Side-chain changes in a minibinder against a Sphingomonas DUF6265 protein

The binder covered a face of β-strands and bordering loops on a DUF6265 domain-containing protein from Sphingomonas, a surface where aromatic and aliphatic side chains lay among charged ones. All structures and binding effects here were computed, not measured.

Target: MLLLLASLTLDARQPDLGWLAGHWCTEPKNGTVICDSWAPMDKGVMHGKNISRTGGTVRTNETMTITVDELGMVFHAEPANQAPGDFRMATFDPAARSVTFEERSHDYPQRVRYRREGEKLLAEISMLDGSKAVRWTFHRTLE

Starting 64-residue minibinder: FLFLFEDLDLENMSYFERARIVYEFVDEIEEMKRSGEISEEEANEMKRKLKERFLPFNVEVDLN

This is the structural model for those sequences.
Amino acid sequence: MLLLLASLTLDARQPDLGWLAGHWCTEPKNGTVICDSWAPMDKGVMHGKNISRTGGTVRTNETMTITVDELGMVFHAEPANQAPGDFRMATFDPAARSVTFEERSHDYPQRVRYRREGEKLLAEISMLDGSKAVRWTFHRTLE
Amino acid sequence: FLFLFEDLDLENMSYFERARIVYEFVDEIEEMKRSGEISEEEANEMKRKLKERFLPFNVEVDLN
């Protein structure tokens, strides 16, 4: 009886990234908007997409997934014109609605970070030590 | 090299690639300044133009 409870509690300890789900866009700059869209976690996978929109033209820059595997959660990026890359969850702070994914063997980036602040989503990529950081401020939209 | 970033096809890049490329240009500008090929004023102007080129893609960087 106790062994069955221990098995169930291990499954219930997966980080909850439900706060990341949504459609998130930047303020327009020179007529261009960048958007991240994240579907809710379903069967161990969240599907994401990064697009740019200029004057009614939409381009998909990158597709992404966050998946659960035997070692935790993995961020997978498939850029349109580059080799895909994997980053393992390194930190998770549910109170701050913050998550980081890291891979020290990549040239750049080595760290992907999301933090939600109300209806803003802050994204950052960088080296592991935070150098060469690039940041986006997204606002939640209806799509 | 000085104006190559104006001709980049940024619209068809991932945000990872845009981030990598902006820092590659920053490194080149700093190397040219260090070598004496350009002045500090020229380096600052090139960084300003670089930032403008990436602005539509919301690439917010520290170029100090």

The binder met this face mainly through its first helix, the loop before it and its C-terminal loop. Each design was made from, and compared with, the baseline, meaning the best sequence up to that point.

The first design was A19L+V61I. A19, on the first helix, sat against target Y108, I125 and V134, and V61, in the C-terminal loop, also touched V134. Carrying both swaps, the binder was predicted to be far weaker than the baseline. No reliable bound arrangement emerged. Both side chains grew, so crowding around target V134 was a plausible cause.

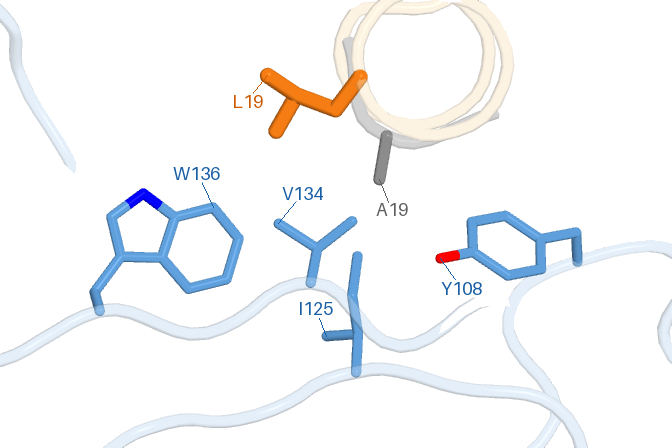
A19L near target Y108, I125 and V134, with the old side chain gray, the new one orange and target residues blue. Here and below, any dashes link polar atoms that lie close in one sampled model; the description keeps to bonds found in a majority of the models.

N58D changed a C-terminal loop asparagine that hydrogen-bonded to target T26 and K29 and, through backbone, to W136. Relative to the baseline, it greatly strengthened the predicted association, and it was carried forward. The aspartate gave up those bonds and rested against target E27, which hardly explained the gain. A negative charge may have suited the neighborhood of target K29, although it formed no salt bridge.

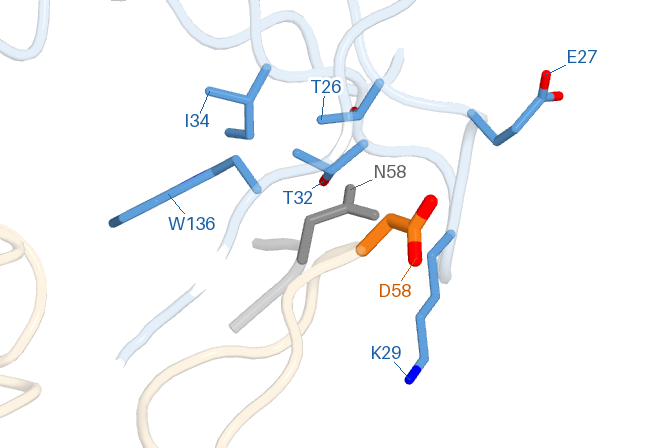
N58D beside target T26, E27 and K29.

F16V+Y23T altered two aromatics on the first helix. F16 lay among target A77, P79, P109 and I125, while Y23 leaned on K132 and A133 and hydrogen-bonded to the A133 backbone. Per the model, the pair probably impaired recognition. The valine reached only target P109 and the threonine only K132, suggesting that the shorter side chains left too much surface uncovered.

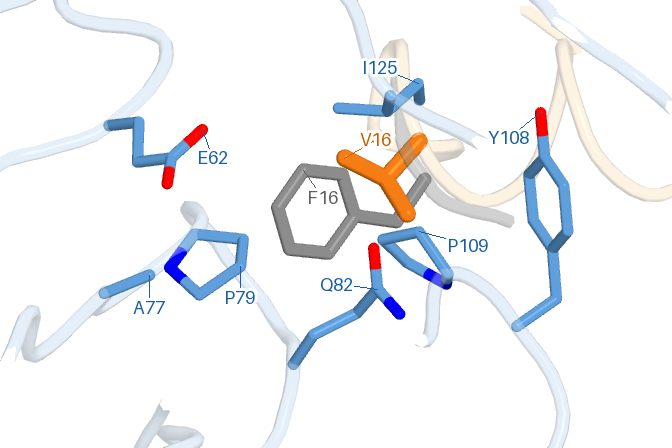
F16V with target A77, P79, P109 and I125.

Y23E+D27E changed the same tyrosine along with binder D27, which formed a salt bridge to target K132 one helical turn away. With these swaps the binder was expected to be much weaker than the baseline, and the model could not place it with confidence. Extra negative charge near the lysine apparently could not make up for losing the ring, lengthening the acid, or both.

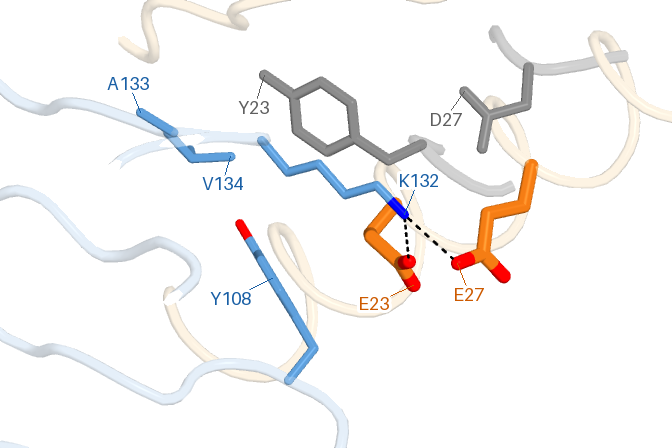
Y23E+D27E near target K132, A133 and V134.

In F16Y+E52D, the phenylalanine occupied the hydrophobic patch around target P79 and I125, and E52, on the second helix, had a salt bridge to target K29 and a hydrogen bond to N30. The pair strengthened the modelled association and joined N58D in the baseline. Y16 kept the ring's contacts and added a hydrogen bond to target E62, whereas D52 made no lasting contact. The new hydroxyl seemed the likelier source of the gain, but neither swap was tested alone.

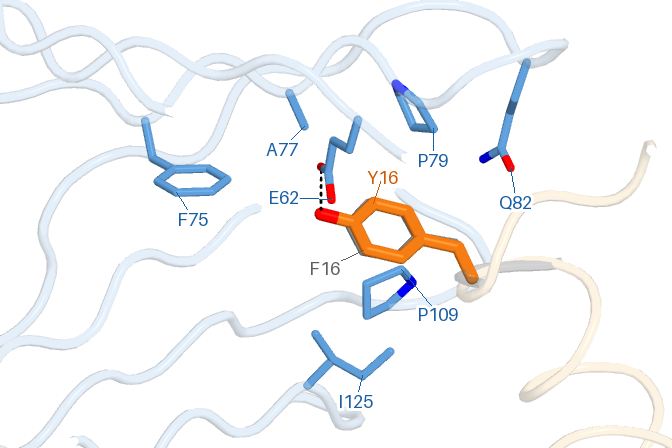
F16Y among target E62, A77, P79, P109 and I125.

Y23M+P56E replaced the tyrosine beside target K132 and A133 and a loop proline that made a backbone hydrogen bond with target N30. Per the model, recognition was probably severely impaired. No dependable complex was obtained. Methionine lacks the ring and hydroxyl, and glutamate lacks proline's backbone rigidity, so either loss could have mattered.

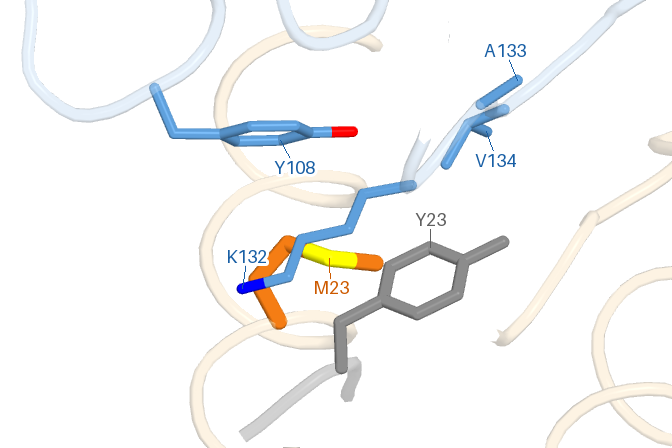
Y23M near target Y108, K132, A133 and V134.

A19L+D27G combined swaps at the alanine, now touching only target Y108, and the aspartate paired with target K132. Carrying them, the binder was predicted to be weaker than the baseline. The leucine reached target Y108 and V134, but binder R20 lost Y108 and binder Y16 lost A77, as though the helix had been nudged aside. Glycine also removed the salt bridge and tends to destabilize helices, leaving the cause unresolved.

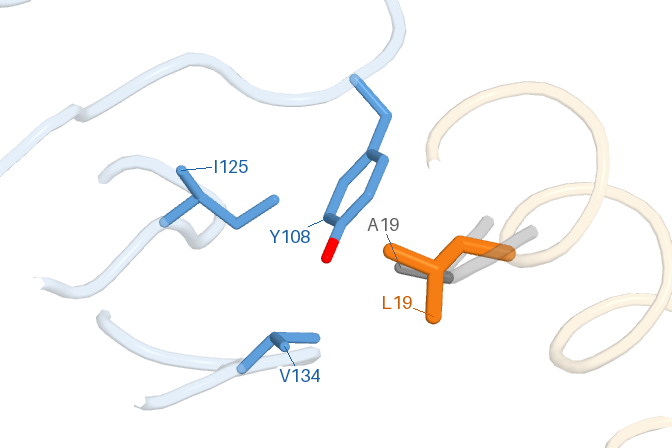
A19L facing target Y108, I125 and V134.

Y23I+D58P changed the tyrosine bonded to the target A133 backbone and the aspartate resting against target E27. Relative to the baseline, the computed association weakened sharply. The isoleucine touched only target K132, the proline lay against T26 and K29, and binder Y16 lost its bond to target E62. Removing either the aromatic ring or the loop's charge could have contributed.

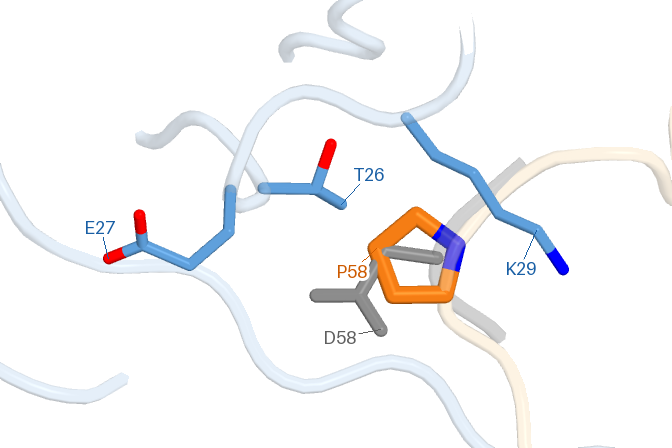
D58P beside target T26, E27 and K29.

A19R+D58E lengthened the alanine next to target Y108 and the aspartate next to target E27. Per the model, this probably did great harm to recognition, and the binder found no convincing placement. A long, charged arginine seemed poorly suited to the largely nonpolar site of the alanine, though this pair alone could not show that.

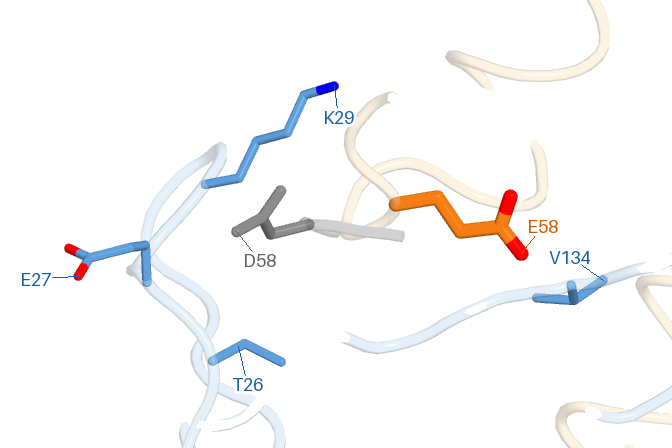
D58E laid onto the baseline pose, near target T26, E27 and K29.

E17Q+D58E paired the same loop swap with one at E17, a helix residue that only grazed target Q82. The resulting binder was predicted to be much like the baseline, which stayed in place. Q17 settled against target Q82 and E58 against T26. Either acid therefore appeared acceptable at binder position 58, pointing to A19R as the trouble in the previous design.

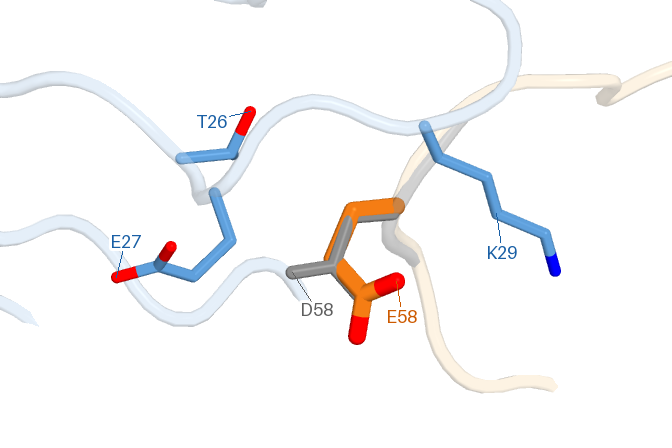
D58E with target T26, E27 and K29.

E11R+D62W involved loop residues at opposite ends of the binder: E11 formed a salt bridge with target R59, and D62 just brushed target A133. The swaps did not appreciably alter the modelled association and were not kept. R11 made a backbone hydrogen bond with target R59, and W62 lay along A133 and R135. Either both positions were permissive or a loss and a gain cancelled.

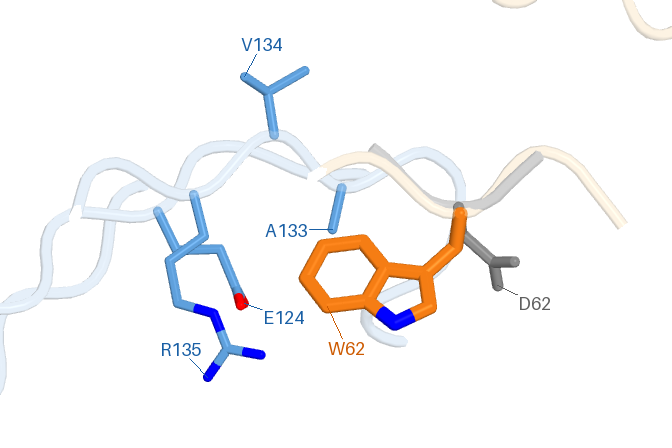
D62W near target A133, V134 and R135.

Y16G+A19D changed the tyrosine that spanned target E62, A77, P79, P109 and I125, together with the alanine against target Y108. Per the model, recognition probably suffered badly. The glycine merely skimmed target Q82, and the aspartate sat against V134. Emptying a hydrophobic site and placing a charge against a valine were both likely to be costly.

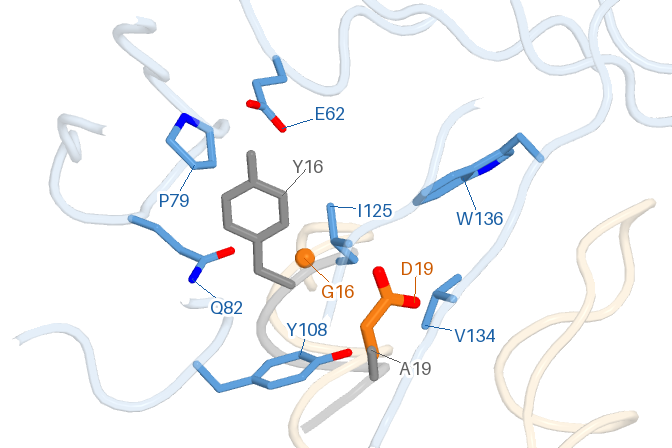
Y16G+A19D among target E62, P79, Q82, Y108 and V134.

N12K replaced a loop asparagine that made a backbone hydrogen bond with target N81. Carrying it, the binder was predicted to be about as strong as the baseline, which was retained. The lysine scarcely met target N81, so that bond probably contributed little.

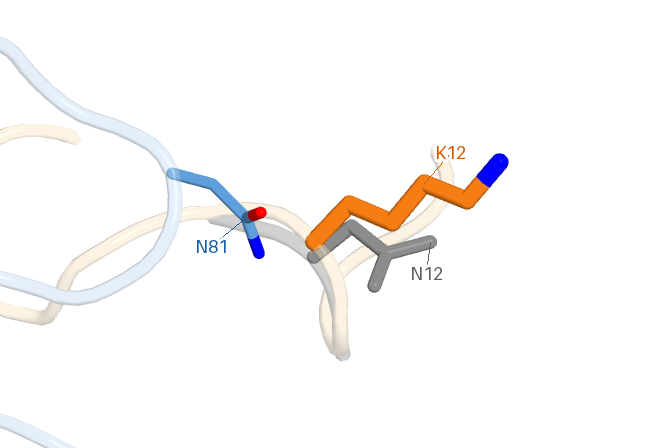
N12K beside target N81.

R20N+E60W changed a helix arginine lying against target Y108 and a loop glutamate joined backbone to backbone with target R135. The predicted association was essentially unaltered, and the baseline stood. N20 stayed against target Y108 and hydrogen-bonded to D107, while W60 kept the backbone bond and covered A133 and R135. Losses elsewhere, including the salt bridge from binder D27 to target K132, may have offset these additions.

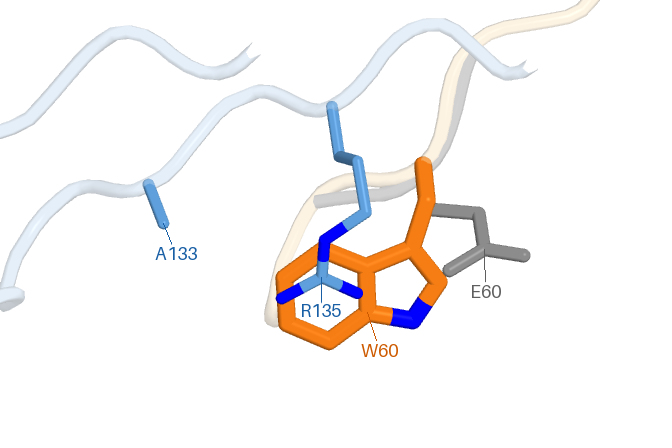
E60W alongside target A133 and R135.

D58V put a nonpolar side chain in place of the aspartate by target E27. Per the model, it probably impaired recognition. The valine touched target T26 and K29, and the backbone bond between binder P56 and target N30 disappeared. As a lone swap, it supported the inference that this position preferred an acid.

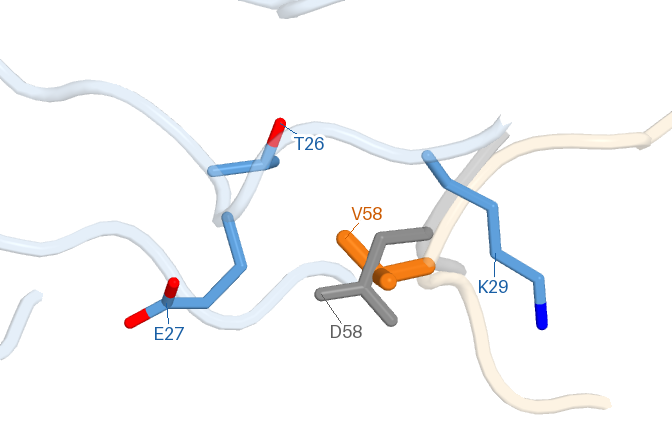
D58V next to target T26, E27 and K29.

E60D shortened the residue whose backbone paired with target R135. With it, the binder was expected to be no different from the baseline, and the swap was not adopted. The backbone bond persisted, as it had with tryptophan, suggesting that the main chain did the work here.

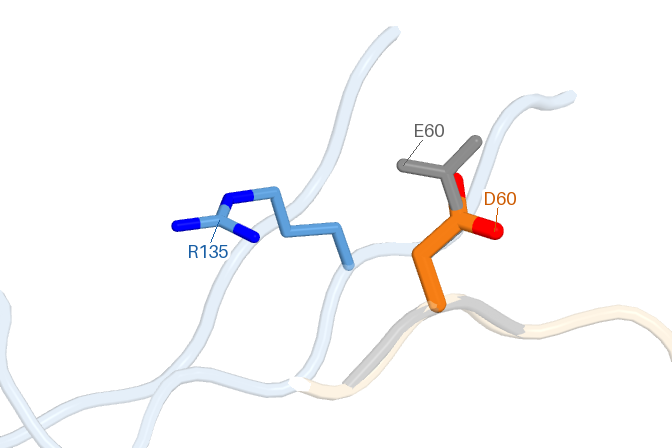
E60D beside target R135.

P56A changed only the proline with the backbone bond to target N30. Relative to the baseline, it greatly weakened the predicted association. The bond vanished and the alanine made only glancing contact with target K29. Binder D58 also left target E27, and binder V59 left V134. Proline probably held this loop in shape, which could also help explain the result for Y23M+P56E.

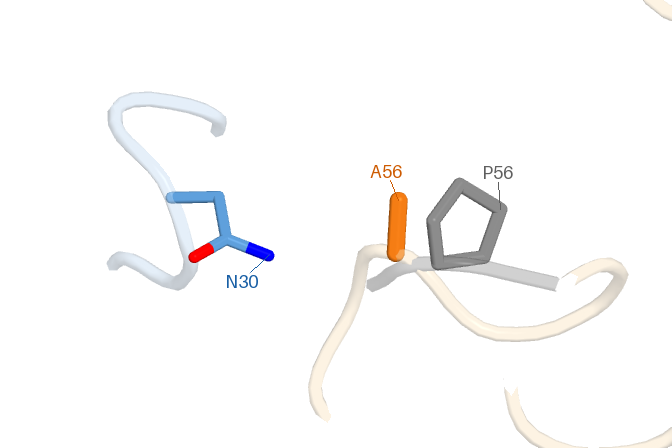
P56A near target N30.

The best design overall carried F16Y+E52D+N58D. It was predicted to bind far better than the starting sequence, with a confidently modelled interface.

Final sequence: FLFLFEDLDLENMSYYERARIVYEFVDEIEEMKRSGEISEEEANEMKRKLKDRFLPFDVEVDLN

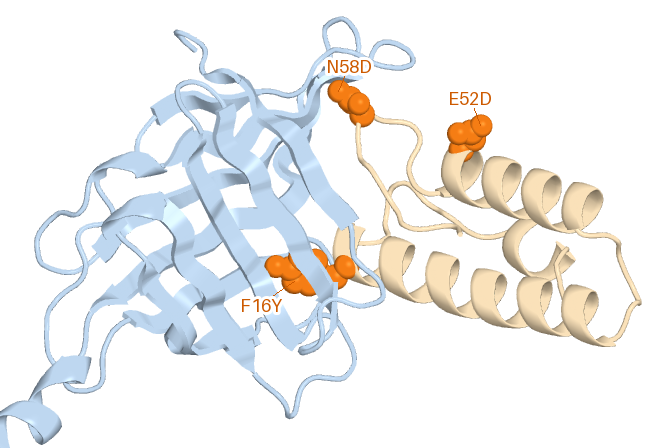
The final complex, with the target pale blue, the binder pale orange and the side chains that differ from the start as orange spheres.

For this target, the predictions favored a helix with a large aromatic at binder position 16, preferably a tyrosine able to cover target P79, P109 and I125 while reaching E62. They also favored a small alanine at 19 against target Y108 and a tyrosine at 23 by target K132 and A133. Bulk or charge at 19, and nonaromatic residues at 16 or 23, always fared worse, though always alongside another swap. Binder Y15, against target I34, N61 and W136, was never varied.

In the binder's C-terminal loop, the clearest preferences were proline at 56 and an acid at 58, along with a backbone at 60 able to pair with target R135. Alanine at 56 and the neutral residues tried at 58 were choices to avoid. Binder positions 11, 12, 17, 20, 60 and 62 tolerated the side chains tried without predicted gain, so the model favored preserving the helix's fit and the loop's shape and charge over adding contacts at the margins.